# Side-chain swaps in a minibinder against PCu(A)C

The target is the copper chaperone PCu(A)C from a Hyphomicrobiales bacterium.

Target sequence: MSLALVATRTPSAAETTSAPQSRIEKIAMTPSGGAEYSIGNLHITAPWMRATPKGASVASGYMTITNMGSERDRLLSIESDIATTVEVHEMSQSGEIMKMRPLEKPLEIAPGGVVELKPSGYHLMFSHLKQGVNEGDKVRITMVFEKAGKIEIELAASGIAAKGPSGAPMMQDGKM

Starting binder sequence: QGKSPAEIEAELRDLASQYAQIFLMLLWANGVEGPEIDRAKLASQASTPEEHEKVMLREFQKILRYIEEAKRARQ

Computed backbone of the complex, before any changes:
Amino acid sequence: MSLALVATRTPSAAETTSAPQSRIEKIAMTPSGGAEYSIGNLHITAPWMRATPKGASVASGYMTITNMGSERDRLLSIESDIATTVEVHEMSQSGEIMKMRPLEKPLEIAPGGVVELKPSGYHLMFSHLKQGVNEGDKVRITMVFEKAGKIEIELAASGIAAKGPSGAPMMQDGKM
Amino acid sequence: QGKSPAEIEAELRDLASQYAQIFLMLLWANGVEGPEIDRAKLASQASTPEEHEKVMLREFQKILRYIEEAKRARQ
Repeated sequence: MSLALVATRTPSAAETTSAPQSRIEKIAMTPSGGAEYSIGNLHITAPWMRATPKGASVASGYMTITNMGSERDRLLSIESDIATTVEVHEMSQSGEIMKMRPLEKPLEIAPGGVVELKPSGYHLMFSHLKQGVNEGDKVRITMVFEKAGKIEIELAASGIAAKGPSGAPMMQDGKM
Repeated sequence: QGKSPAEIEAELRDLASQYAQIFLMLLWANGVEGPEIDRAKLASQASTPEEHEKVMLREFQKILRYIEEAKRARQ
């Protein structure tokens, strides 16, 4: 019985699942709140969105993306079941005049850099909404990064005019 | 007690900024290229934050209805 072990080893292929669950990837370490996500060298924190006025055809989403790696990454696409398209737009202000425009190129996350999506800056623009967003809702999105790959995360909905993820207390009795 | 006039004005400007963002998105999604909104003009639509938010939500519904009617007329 000869034990001639000539083996070239390749790294194991990552397991792929095609289960038809529209569920999450891993909601971060905390079971009740602090949503954090990691994929490759990217860390995504504070994912949230605004609730929509009744009948709204648009919505906005926000988060912070930190690139802990040595290579630039790019956000190539975003999808959600609640909208026909999701894109990155930029809000800007000059004096009293506020403007908005789409980003012409994929959002870049520099090596070692931080990109904030926030109401007064870059944001996710949900267009042609298929359903409204209520305060307290969780909305799934799928993001595709050039280097890091594909991840599914949840945005937690705050109030219609909220400025951040803690803009609307959730525990108000009955009158929420 | 009560808030100073400056504090009330700051709240009104803050609300105007948030609703301007909402209106800009609605305008862009409905074909307005390069939309702009004067935040000071929005802030002046009411004298209290509570009244201002009600006015803004009412204006949103008016615009939404017009857009929906126009879309149905085209299809």

Every structure and verdict on binding here comes from prediction, not measurement.

## D38A

The first candidate makes the swap D38A in the starting binder, which is the baseline until a candidate outranks it. Binder loop residue D38 rests against target I97. Once D38A is introduced, the design is predicted to bind far more weakly. Alanine only grazes target E96 and I97. So small a change in packing hardly explains the loss; aspartate may also help shape the loop leading into helix 2.

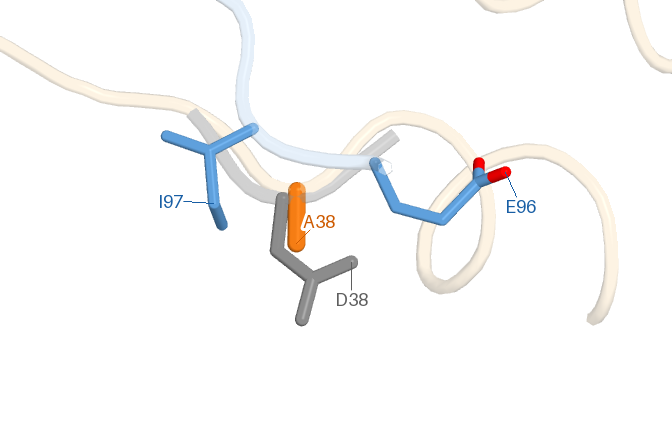
D38A beside target E96 and I97, with the old side chain gray, the new one orange and target residues blue. In every panel, a dashed line is a polar contact in that particular model; the text counts only contacts that most of the models share.

## L64F

Binder L64, in helix 3, lies against target G55. When binding is modelled for the L64F variant, the result is a loss relative to the baseline. Phenylalanine still meets G55, but binder Q61 loses its hydrogen bond to the target K54 backbone. The larger ring may shift the helix against this loop.

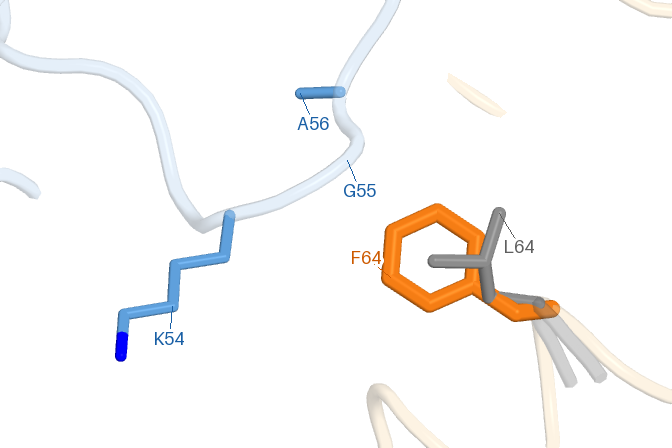
L64F near target K54, G55 and A56, with the old binder overlaid on the new pose.

## Q18Y

Binder Q18, in helix 1, hydrogen-bonds to target R50 and contacts A161 and K163. Introducing Q18Y sharply lowers predicted affinity. Tyrosine lies against target R50, P53 and I160 and bonds to the A51 backbone, but the R50 hydrogen bond is gone. Binder Y19, I22 and F60 also lose contacts, suggesting that the ring fits only by disturbing its neighbors.

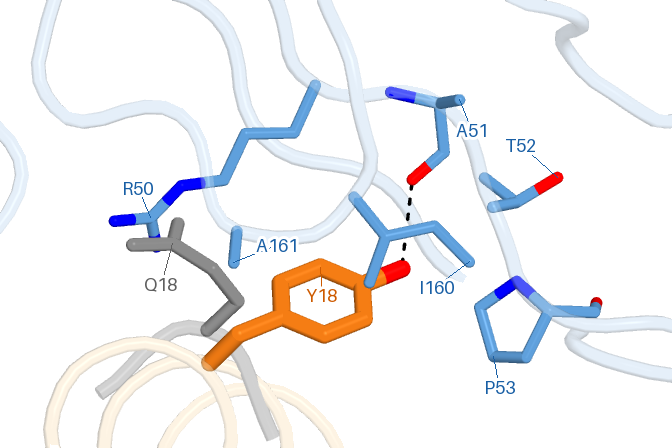
Q18Y near target R50, A51, P53 and I160, with the old binder overlaid on the new pose.

## A20G + E36G

Binder A20, in helix 1, touches target M98, while loop residue E36 contacts target I97 and forms a salt bridge with K99. Once both become glycine, predicted binding is neither tighter nor weaker, and the baseline stays. The glycines only skim the target, so the lost packing and salt bridge appear dispensable in this setting.

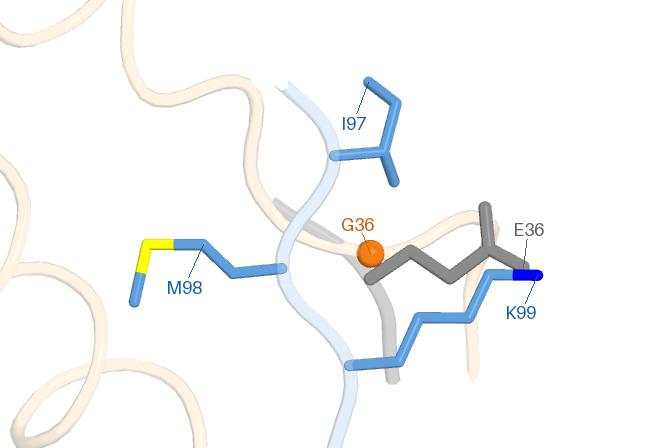
E36G beside target I97, M98 and K99.

## E36D + R39E

This candidate shortens binder E36, the partner of target K99, and reverses the charge of R39 in helix 2. That arginine touches target M98 and holds E96 through a salt bridge and a backbone hydrogen bond. Modelled binding for the pair shows a loss against the baseline. D36 still touches target I97, but the salt bridges vanish and E39 makes little contact. Since the E36 bridge seemed dispensable before, repulsion between E39 and target E96 is a plausible cause, though not an isolated one.

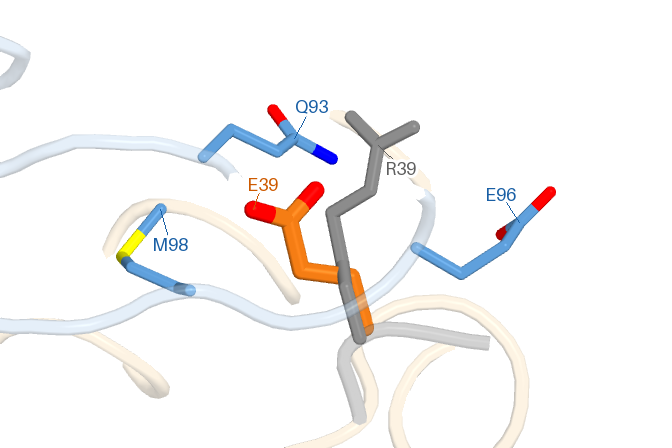
R39E near target Q93, E96 and M98.

## A40M + L57F

Binder A40, in helix 2, contacts target E96, and L57, in helix 3, contacts target P53. Introducing A40M + L57F greatly lowers expected affinity. Methionine stays against E96, but phenylalanine finds no lasting partner, and binder Q61 loses its bond to target K54. Helix 3 may sit less well, although either swap could be responsible.

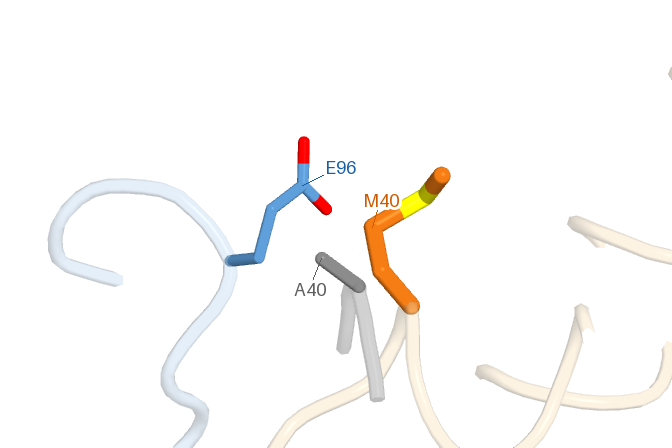
A40M beside target E96.

## Q18N

Asparagine keeps the amide with which binder Q18 bonds to target R50, on a shorter side chain. Once Q18N is introduced, the design becomes a weaker binder in the prediction. N18 bonds to both R50 and the target A161 backbone, yet binder Y19, I22 and Q61 lose contacts with target A161, I160 and K54, respectively. Together with Q18Y, this suggests that glutamine has the reach to engage R50 without unsettling nearby packing.

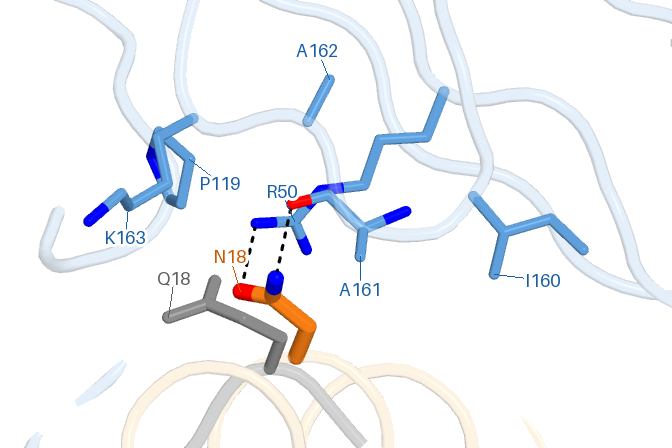
Q18N among target R50, I160, A161 and K163.

## Q21E

Binder Q21, in helix 1, hydrogen-bonds to target R50 and lies against M91, M98 and P119. When binding is computed for the Q21E variant, the result is a gain over the baseline. Glutamate keeps that packing, forms a salt bridge with R50, and hydrogen-bonds to the side chain and backbone of target S120. A negative group of nearly the same shape probably suits this cluster of positive charge and hydrogen-bond donors. Q21E is carried forward in the new baseline.

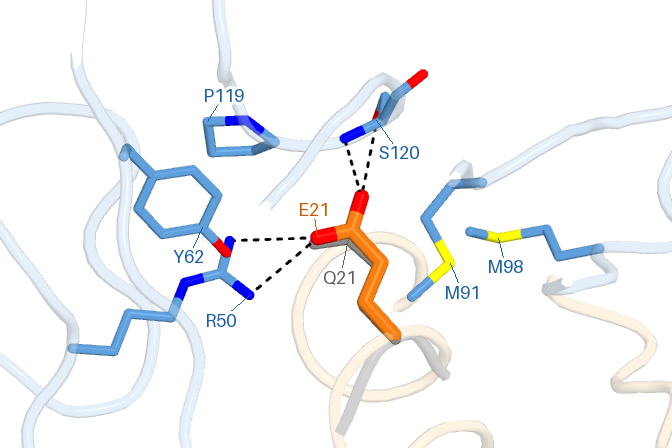
Q21E among target R50, M91, M98, P119 and S120.

## D38N + F60L

Binder D38 touches target I97, while F60, in helix 3, rests on target P53 and A56. Introducing D38N + F60L lowers predicted affinity. N38 keeps the I97 contact, but L60 only brushes target K54, and binder Y19 and I22 lose packing. Leucine may be too small to replace the ring, though the lost charge at position 38 could also matter.

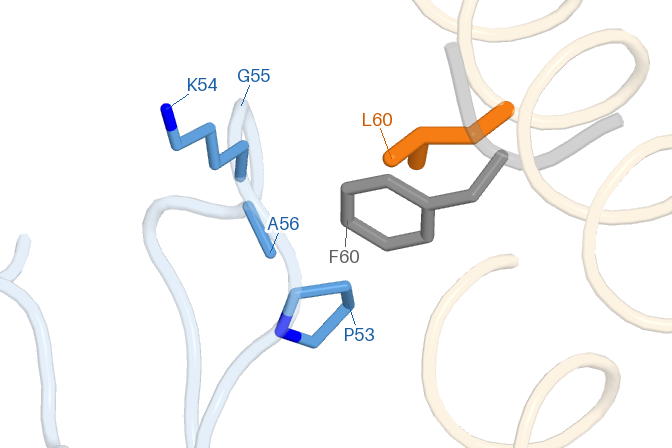
F60L beside target P53, K54, G55 and A56.

## A20Q

Binder A20 presents a methyl group to target M98. Once A20Q is introduced, the design is expected to bind about as tightly as before, and the swap is not kept. Glutamine retains the M98 contact and bonds to the target E96 backbone, while binder M25 trades target V58 and A59 for M91. Gains and losses may cancel; as with glycine, position 20 looks tolerant.

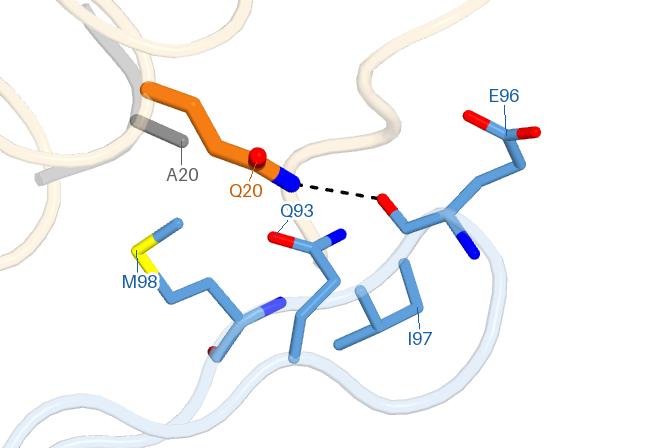
A20Q near target Q93, E96, I97 and M98.

## E21V + M25V

Binder E21 engages target R50 and S120, and M25, a helical turn away, nestles among target V58, A59, S60, M100 and M125. Modelled binding for the double valine variant falls far below the baseline. No reliable bound arrangement emerges, so new contacts are unknown. Valine has neither glutamate's charge nor methionine's reach and is less suited to helices, any of which might contribute.

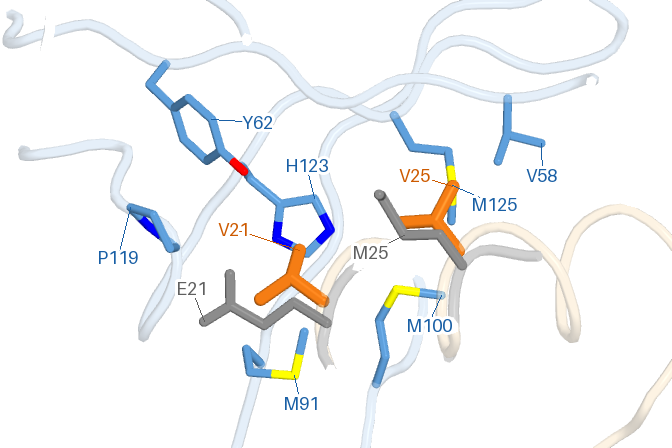
E21V + M25V with target V58, M91, M100, P119 and M125.

## L24Y + L26A

In helix 1, binder L24 lies along target M98, K99 and M100, and L26 touches target V58. Introducing L24Y + L26A raises predicted affinity. Tyrosine keeps leucine's partners, adds target M91, and hydrogen-bonds to the backbone of M98 and M100. A26 scarcely reaches V58, and binder R13 loses its salt bridge to target E96. A ring with a polar tip plausibly suits methionines beside an accessible strand backbone, but neither swap is tested alone. Both join Q21E in the baseline.

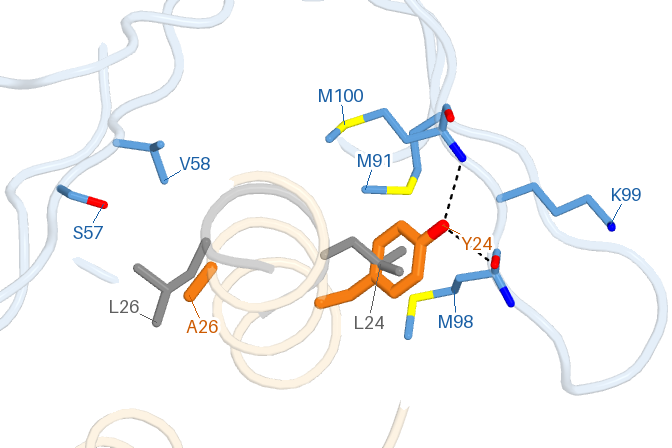
L24Y + L26A with target V58, M91, M98, K99 and M100.

## E21R + R39E

In this baseline, binder E21 pairs with target R50 and S120, while R39 hydrogen-bonds to target Q93. Once both charges are reversed, the design becomes a far weaker predicted binder. Its placement is too uncertain to assign contacts. Arginine would probably be repelled by target R50, and glutamate by target E96, but their shares cannot be separated.

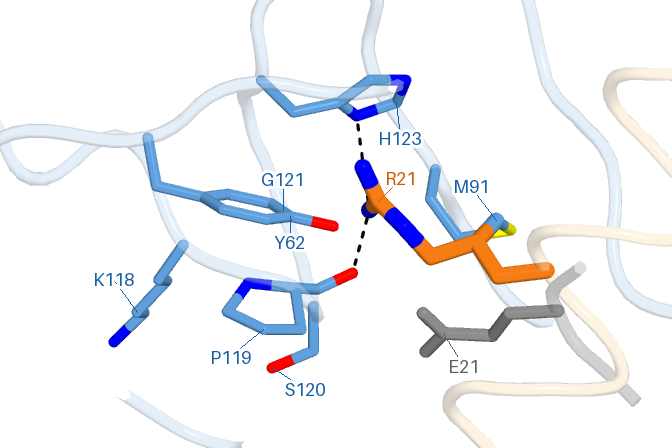
E21R near target M91, K118, P119 and S120.

## K41A

Binder K41, in helix 2, has no persistent contact with the target. When binding is modelled for the K41A variant, the result is parity with the baseline, which is retained. Alanine finds no partner either, consistent with a position outside the interface.

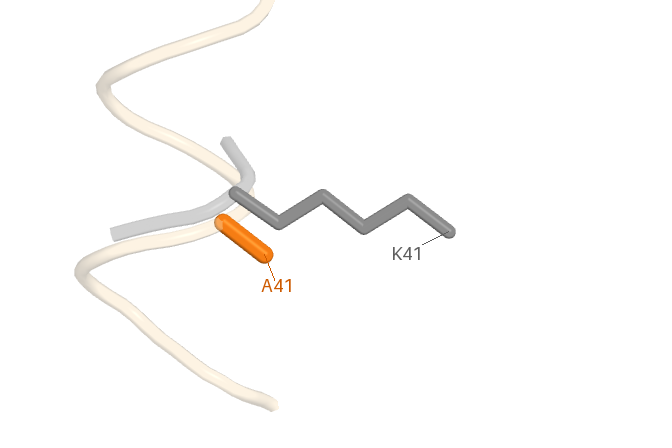
K41A, with no target residue near enough to draw.

## E11A + Y19I

In helix 1, binder E11 grazes target M171, and Y19 lies against target I160 and A161. Introducing E11A + Y19I steeply lowers computed affinity. The complex has no dependable geometry. Loss of the tyrosine's broad packing surface is a reasonable explanation, although an effect of E11A cannot be excluded.

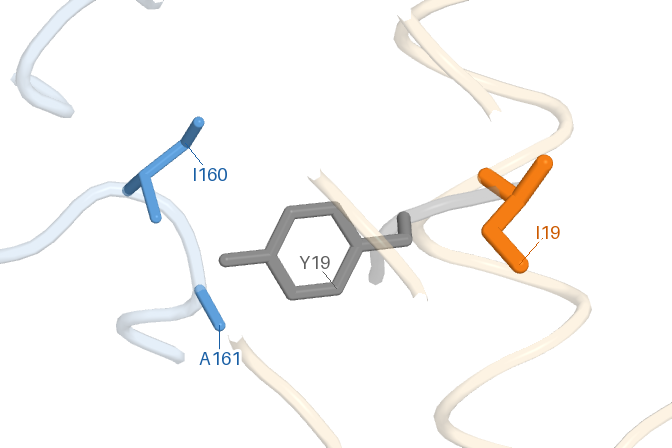
Y19I beside target I160 and A161.

## M25Y + Q61Y

Binder M25 now sits among target S60, M91, M100, H123 and M125, while Q61, in helix 3, bonds to the target K54 backbone. Once both become tyrosine, predicted binding is much weaker. No trustworthy contacts can be read. A rigid ring may not fit where flexible methionine does, and the K54 bond may be lost as well.

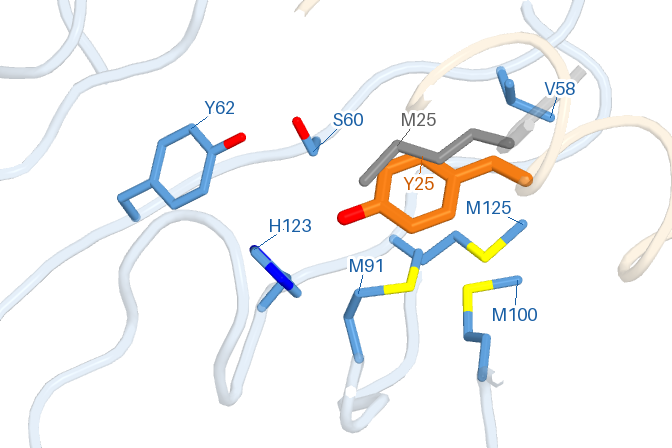
M25Y among target S60, M91, M100, H123 and M125.

## I22G

Binder I22, in helix 1, meets target I160. Binding computed for the I22G variant shows a large loss relative to the baseline. The binder cannot be placed with confidence, but this lone swap ties the loss to position 22. Glycine removes a hydrophobic side chain and probably also loosens the main binding helix.

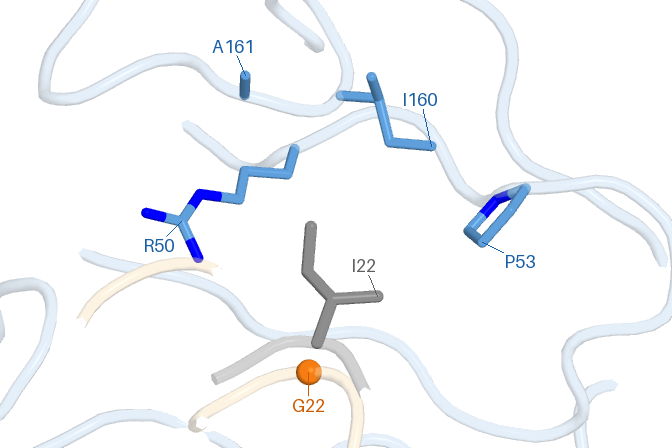
I22G near target R50, P53, I160 and A161.

## M25E + F60H

Binder M25 occupies the target's methionine-rich patch, and F60 covers target P53 and A56. Introducing M25E + F60H greatly lowers predicted affinity. The bound arrangement is unresolved. Burying a charge among methionines is likely to be costly, and the more polar histidine may replace phenylalanine poorly.

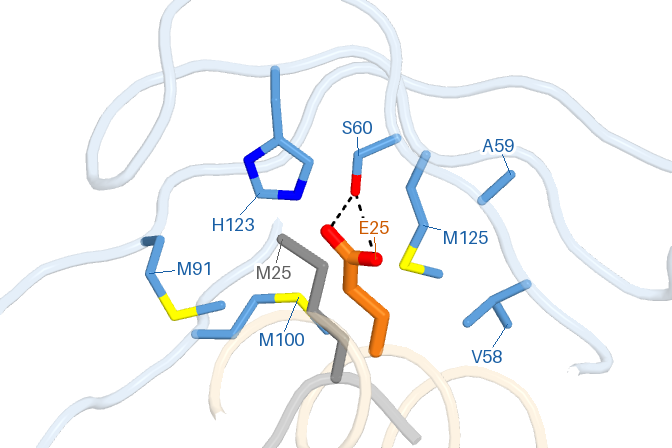
M25E among target V58, S60, M91, M100 and M125.

## What the target wants from a binder

The best design overall carries Q21E + L24Y + L26A. It is predicted to bind more tightly than the starting binder, with a confidently modelled interface.

Final binder sequence: QGKSPAEIEAELRDLASQYAEIFYMALWANGVEGPEIDRAKLASQASTPEEHEKVMLREFQKILRYIEEAKRARQ

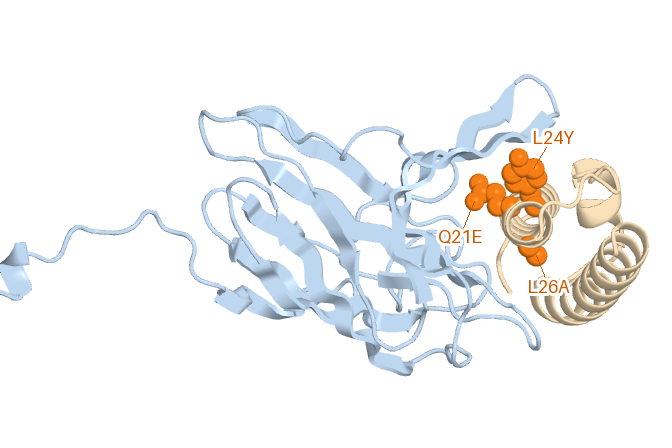
The final complex, with the target pale blue, the binder pale orange and the side chains of Q21E + L24Y + L26A as orange spheres.

The predictions favor an interface carried by binder helix 1. At its polar center, glutamate at 21 pairs with target R50 and S120, the only gain traced to a single swap, and glutamine at 18 outperforms both asparagine and tyrosine. Against the target's methionine-rich strands, they favor flexible methionine at 25 and tyrosine at 24, the latter tested only with alanine at 26. Binder W28 also lies there but is never varied.

Beside target I160, the favored design keeps an aromatic residue at 19 and a hydrophobic one at 22. From helix 3, binder F60, Q61 and L64 meet the target loop from P53 to A56 with a ring, an amide and an aliphatic side chain. Aspartate at 38 is also worth keeping, although contacts do not show why. Binder positions 20, 36 and 41 appear more forgiving.

The predictions argue against glycine at 22, alanine at 38 and phenylalanine at 64. Less directly, because the swaps come in pairs, they also discourage reversing the charges at 21 and 39, removing the rings at 19 and 60, enlarging 40 and 57 together, and placing a short, aromatic or charged side chain at 25.